A tryptophan on a strand is the most distinctive residue of this site on UPF0102 protein HY58_16290 from Flavihumibacter, where a 79-residue minibinder lays two helices across the surface. All structures and binding effects described here are computed, and nothing has been measured.

Target sequence: MRIHLDTGRSGEKLAAEWLSQRGYTILACNWKYGRKEIDIIASLDNILHFIEVKTRRGHGFGMPEEQVTRKKLKNIKTAAEAYLETFPQWRRVQFDIVSIIYAPGGHNIQLLEDIS

Starting binder: QNEIEEIYKQRQNAQQQMQKNFQELQKLRKKAKKSGDDKEFTPEERELYQQIKKSMQQLLELNKKFLKALEEERRKEKQ

The predicted pose of the binder on its target:
């Protein structure tokens, strides 16, 4: 039965909740710098994570949607640099992907760490 | 149930406040950079920065409460 624990329609809300349950502190969602955006900024164990959320419906190996293009990664890094100008105390940063796969009966969430 | 929902709401409010203050601080820093008067934070900029740090600490504490509430709910389900 579906209840109030449903995070709604946004894959980004689902990802943030999933990360929180794994111990991450969510610092920002949909962080904007000019026309660039970082889906989630979070911390865990003194590491600052810049996270891209990817969603898709079902399926097999090597789906291109699980990969972040080099251009997208460059854009995320540019936005992250702007964030870090305000908080230069962060010495350890990491870029990750949270992949959400929707299928009959629910969803599956994967964390792809350190994609830089 | 209500505890987890309350913590979630408090977390969302703190995130929104932090993001608002961060965006305002960035606007002020851009203006200071344009005018060449960007060497030190102004009192307004320092207040925004302190509020951002307070929100960050609040989020850390709320996340600890959230994890604890989840574990307690799981323990109740096993009884």
């Amino acid at each position: 039965m579906r209840i109030h624990l449903d995070t709604g329609r946004s894959g980004e809300k689902l990802a943030a909740e999933w990360l929180s349950q794994r111990g991450y502190t969510i610092l920002a969602c949909n962080w904007k710098y000019g026309r660039k955006e970082i889906d989630i900024i979070a911390s865990l164990d003194n590491i600052l994570h810049f996270i891209e959320v990817k969603t898709r419906r079902g399926h097999g190996f090597g789906m291109p949607e699980e990969q972040v293009t080099r251009k997208k990664l460059k854009n995320i890094k540019t936005a992250a640099e702007a964030y870090l100008e305000t908080f230069p105390q962060w010495r350890r940063v990491q870029f990750d992907i949270v992949s959400i796969i929707y299928a009959p009966g629910g969803h599956n969430i994967q964390l792809l760490e350190d994609i830089s | 149930q209500n505890e987890i929902e309350e913590i979630y709401k408090q977390r969302q409010n703190a995130q929104q406040q932090m993001q608002k203050n961060f965006q305002e601080l960035q606007k002020l820093r851009k203006k200071a950079k344009k005018s060449g008067d960007d060497k030190e934070f102004t009192p307004e900029e320092r207040e925004l920065y302190q509020q951002i740090k307070k929100s960050m600490q609040q989020l850390l504490e709320l996340n600890k409460k959230f994890l604890k509430a989840l574990e307690e709910e799981r323990r109740k389900e096993k009884q």

That tryptophan, target Trp31, meets Gln19 and Phe22 of the binder's first helix. The second helix stretches from target Phe87, past Leu27 and Thr25, to Gln21. Each mutant is built on the running best, initially the starting binder, and compared with it.

What does Ile52Val do in the binder's second helix?

Prediction: It destabilizes the complex and is dropped. Ile52 rests against target Phe87, whereas the valine mutant has no reliable docked arrangement. Valine is one carbon smaller and may not reach the ring as well.

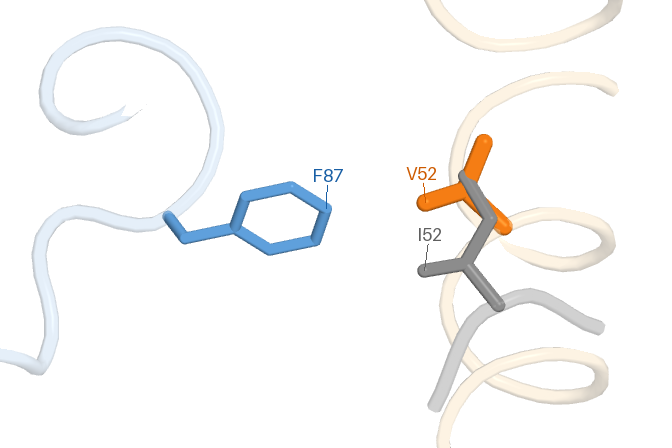
Ile52Val beside target Phe87, with the old side chain gray, the new one orange and target residues blue. Dashes in these pictures mark polar contacts in a single prediction; the text counts only contacts that most of the models share.

How does Gln26Leu, in the first helix, compare?

Prediction: It ranks lower, so the starting binder stays. Gln26 only grazes target Ala82 and Thr86, and with leucine the binder cannot be placed with confidence. Such faint contacts do not explain the loss.

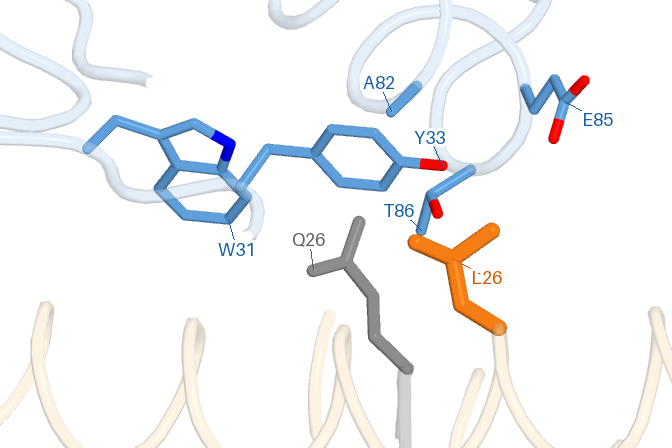
Gln26Leu with target Trp31, Tyr33, Ala82, Glu85 and Thr86.

What comes of Phe66Tyr in the second helix?

Prediction: The mutant is expected to bind more tightly and becomes the running best. Phe66 lies against target Glu17, Ser20 and Gln21. Tyrosine keeps the packing on Ser20 and Gln21 and hydrogen-bonds to Glu17, so a ring with a hydroxyl seems to suit this polar helix face.

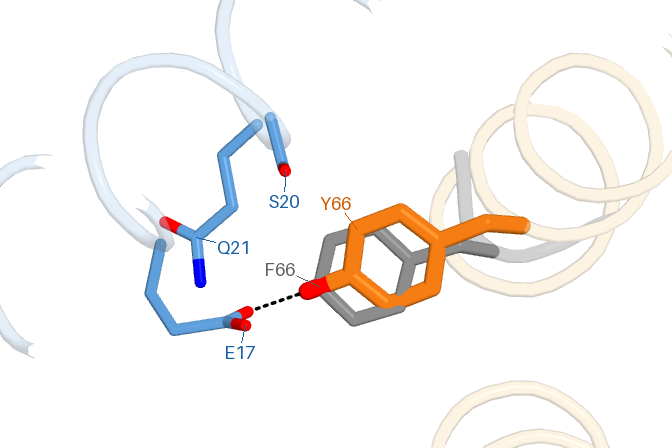
Phe66Tyr with target Glu17, Ser20 and Gln21.

And Tyr66Leu at the same position?

Prediction: It ranks lower, and tyrosine stays. Leucine makes no lasting contact with the target, probably because it lacks the ring's reach as well as the hydroxyl. Binder Met56 picks up target Leu27, but binder Gln26 loses a contact with Trp31 and binder Asn63 its bond to the Tyr24 backbone.

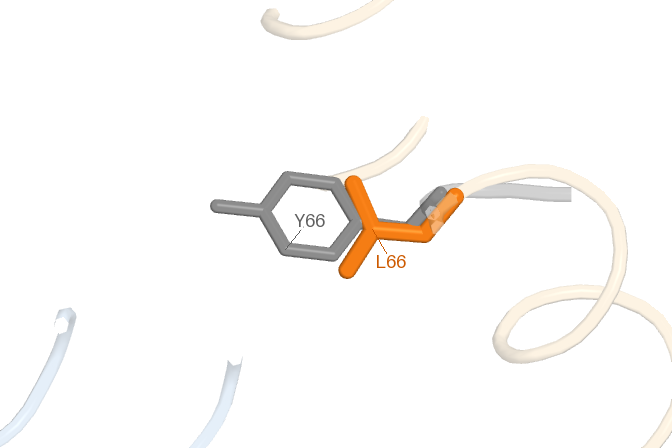
Tyr66Leu, with the old binder laid onto the new pose and no target residue close enough to draw.

What happens with Asn63Asp, in the second helix?

Prediction: Binding is modelled as far weaker, and the change is discarded. Asn63 hydrogen-bonds to the backbone of target Gly23 and Tyr24, while the mutant finds no convincing fit. Aspartate has a similar shape but is charged and cannot donate hydrogen bonds, a likely handicap beside backbone carbonyls.

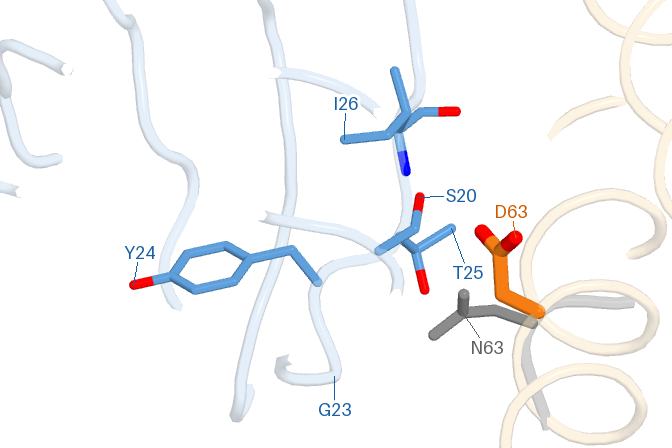
Asn63Asp laid onto the earlier pose, with target Ser20, Gly23, Tyr24, Thr25 and Ile26.

How does Tyr8Ala/Lys30Phe/Lys33Arg, all in the first helix, fare?

Prediction: It ranks about level with the running best and is not kept. Ala8 gives up tyrosine's packing on target Glu17, and Phe30 loses lysine's glancing touch on target Tyr33. Arg33 preserves the salt bridge to target Glu85, and binder Met56 gains Leu27. These changes may each matter little, or they may offset one another.

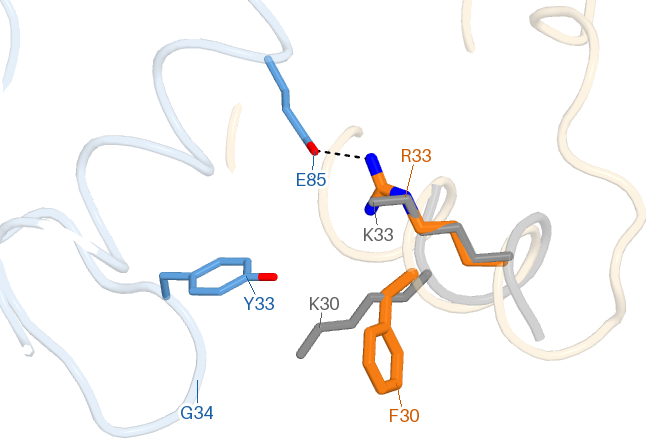
Lys30Phe and Lys33Arg with target Tyr33, Gly34 and Glu85.

What does Gln26Ile do in the first helix?

Prediction: It stabilizes the complex and is carried forward. In the running best, Gln26 packs on target Trp31, and isoleucine extends this to Tyr33 and Thr86. Binder Gln23 gains a bond to the target's Lys32 backbone, while binder Gln15 trades its backbone bond for packing on Leu27. Since leucine ranked lower here, albeit in the starting binder, isoleucine's shape probably matters beyond its hydrophobicity.

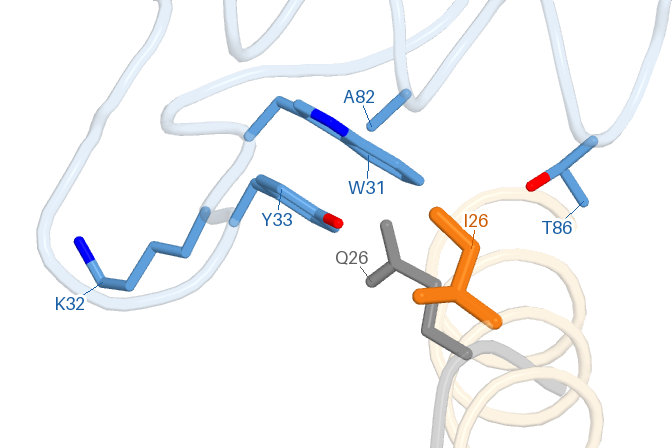
Gln26Ile with target Trp31, Lys32, Tyr33, Ala82 and Thr86.

What about Phe22Tyr/Ile52Met, one change in each helix?

Prediction: The pair ranks higher and becomes the running best. Tyr22 keeps phenylalanine's contacts with target Trp31 and Thr86 but exchanges Tyr83 and Phe87 for Tyr33. The flexible Met52 covers Phe87, as isoleucine did. Binder Met18 shifts from Leu27 to Trp31, and Gln15 regains its bond to the backbone of target Ile26. Neither change can be credited alone.

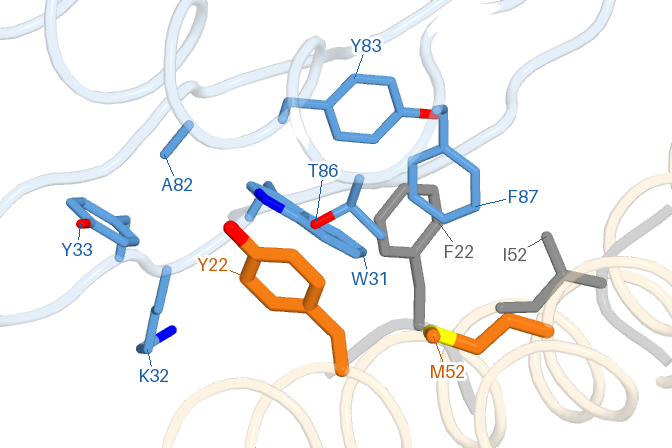
Phe22Tyr/Ile52Met with target Trp31, Tyr33, Tyr83, Thr86 and Phe87.

What is the effect of Gln19Ile in the first helix?

Prediction: The complex is strongly destabilized, so Gln19 stays. Glutamine both lies against target Trp31 and hydrogen-bonds to the Lys32 backbone. Isoleucine cannot form that bond, which may be why the mutant has no dependable placement.

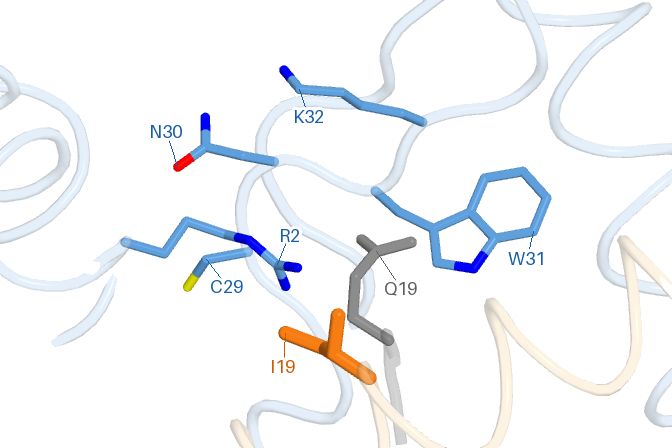
Gln19Ile with target Cys29, Asn30, Trp31 and Lys32.

How does Gln19Phe/Tyr22Phe compare?

Prediction: It ranks far lower and is set aside. No credible complex emerges to replace Gln19's hold on target Trp31 and Lys32 or Tyr22's packing on Trp31, Tyr33 and Thr86. Both changes remove a polar group, and this mutant cannot separate their effects.

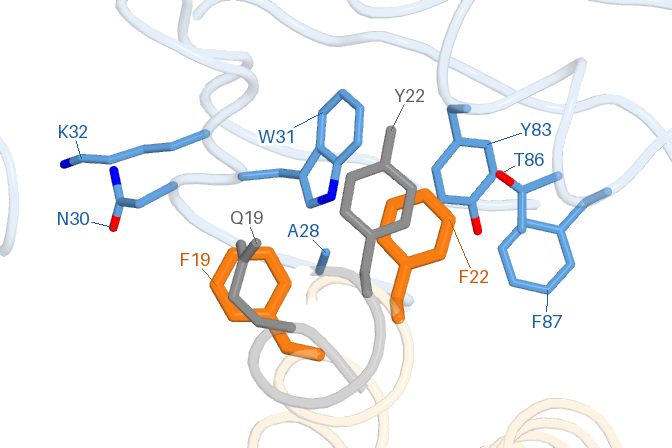
Gln19Phe/Tyr22Phe with target Trp31, Lys32, Tyr83, Thr86 and Phe87.

And Gln19Phe by itself?

Prediction: Much weaker binding is again expected, leaving the running best unchanged. The docking is uncertain even with Tyr22 retained, so replacing Gln19 is enough to cause a large loss. Neither a branched nor an aromatic hydrophobe stands in for glutamine, which points to its bond with the target's Lys32 backbone.

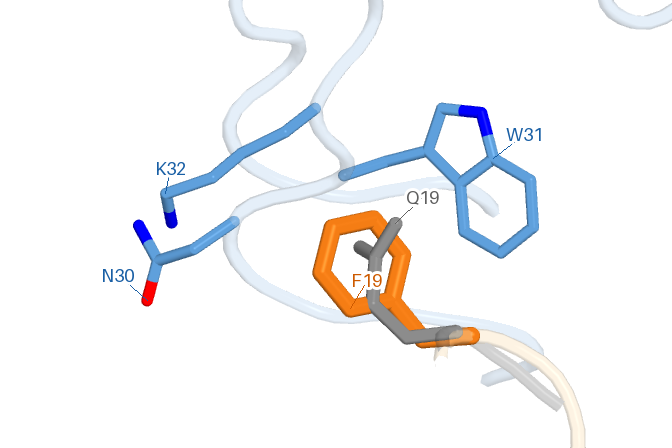
Gln19Phe laid onto the earlier pose, with target Asn30, Trp31 and Lys32.

What does Leu70Tyr do, late in the second helix?

Prediction: Tighter binding is computed, and Tyr70 joins the running best. Both residues pack on target Gln21, but a flat ring with a polar tip may suit that amide better. Binder Tyr8 also gains a hydrogen bond to target Glu17, so the benefit could be partly indirect.

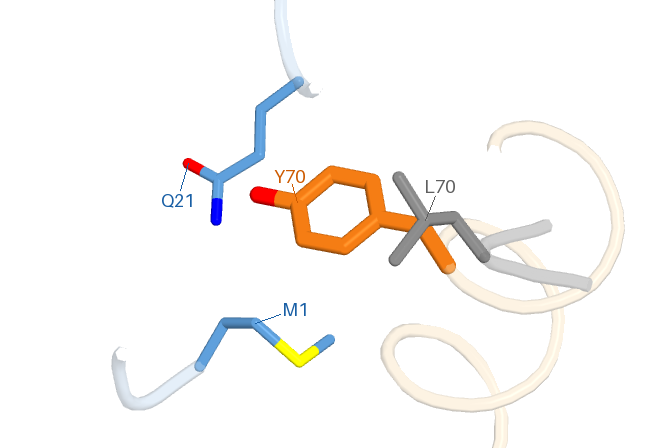
Leu70Tyr with target Met1 and Gln21.

How does Leu60Ala fare in the same helix?

Prediction: The ranking is essentially unchanged, and leucine is retained. Leu60 sits on target Thr25, which alanine only brushes, and binder Tyr8 loses its bond to Glu17. Leucine's packing here apparently contributes little.

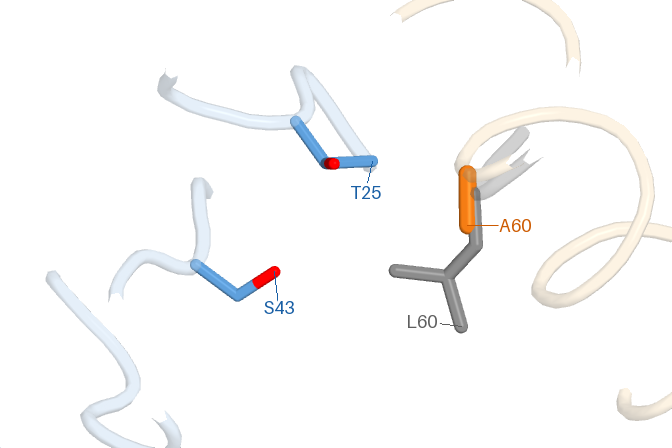
Leu60Ala with target Thr25 and Ser43.

What comes of Met56Arg/Glu73Ala, both in the second helix?

Prediction: The pair greatly destabilizes the complex and is dropped. Met56 packs on target Phe87, Glu73 has no persistent contact, and the mutant does not settle convincingly on the target. Placing a charge in a hydrophobic patch is the likelier cause, though neither change is tried alone.

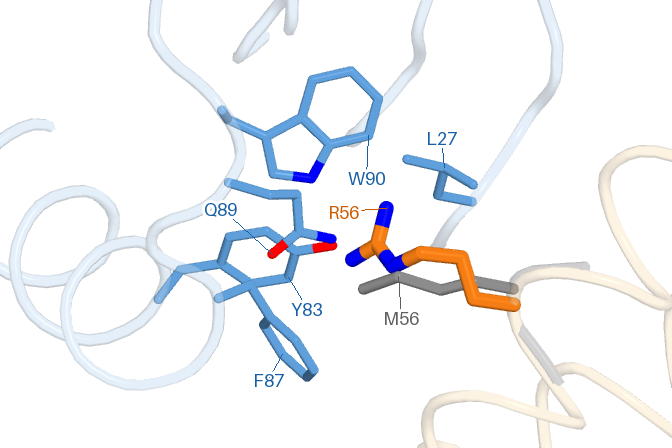
Met56Arg laid onto the earlier pose, with target Leu27, Tyr83, Phe87, Gln89 and Trp90.

What happens with Tyr66Glu?

Prediction: This mutant ranks far lower, so Tyr66 remains. Tyrosine bonds to target Glu17 and packs on Ser20 and Gln21, while glutamate yields no trustworthy arrangement. It removes the ring, as leucine did, and probably adds repulsion from Glu17.

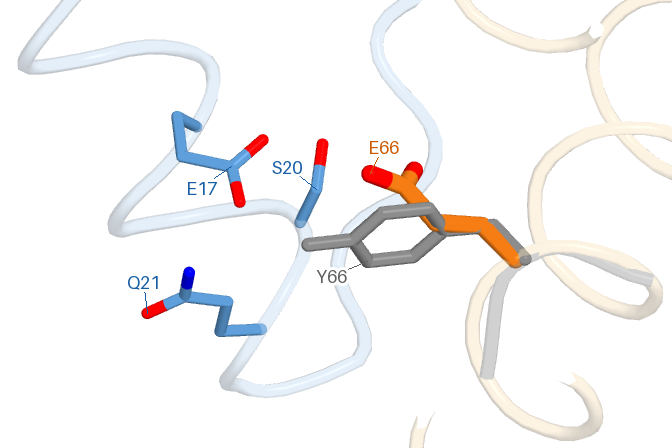
Tyr66Glu laid onto the earlier pose, with target Glu17, Ser20 and Gln21.

How does Tyr49Gln/Leu60Phe/Asn63Gln, all in the second helix, compare?

Prediction: It is expected to bind more tightly and becomes the running best. Gln49 gives up tyrosine's contacts with target Thr86 and Phe87, though binder Met52 now reaches Thr86. Phe60 spreads beyond target Thr25 to Leu27, Ser43 and Trp90. Gln63 trades asparagine's bonds with Gly23 and Thr25 for bonds to Ser20 and the Tyr24 backbone, while binder Arg11 loses its bond to Ser20. The broader ring and longer amide plausibly help, but their shares are unknown.

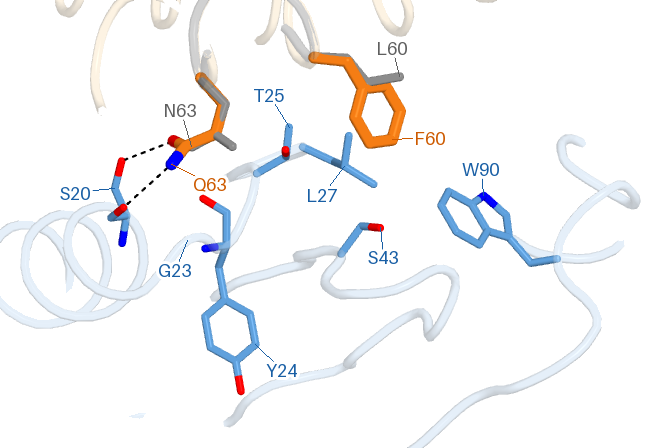
Leu60Phe and Asn63Gln with target Ser20, Gly23, Tyr24, Thr25, Leu27, Ser43 and Trp90.

This mutant is the overall best, ranking far above the start with a confidently modelled interface. It carries Phe22Tyr/Gln26Ile/Tyr49Gln/Ile52Met/Leu60Phe/Asn63Gln/Phe66Tyr/Leu70Tyr.

Final binder: QNEIEEIYKQRQNAQQQMQKNYQELIKLRKKAKKSGDDKEFTPEERELQQQMKKSMQQLFELQKKYLKAYEEERRKEKQ

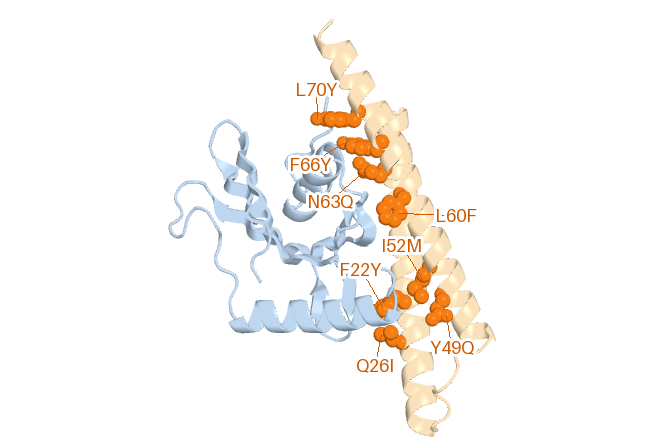
The final complex, with the target pale blue, the binder pale orange and side chains that differ from the start as orange spheres.

What, then, does this target want from a binder?

The predictions favor hydrophobic packing combined with amides that bond to the target's backbone. In the binder's first helix, that means Gln19 against target Trp31 and Lys32, supported by Gln15 and Gln23, with a ring at 22 and isoleucine at 26 beside target Tyr33. In the second helix, it means long nonpolar side chains at 52 and 56 over target Phe87, and an amide at 63 near Tyr24. Phe60, reaching target Trp90, is favored as part of a combination. Tyrosines at 66 and 70 suit the face around target Gln21, although in the final complex it is binder Tyr8 that bonds to Glu17.

The predictions argue most strongly against hydrophobic replacements at binder position 19, acidic residues at 63 or 66 and, less certainly because it comes paired, arginine at 56. They also disfavor valine at 52 and leucine at 26 or 66.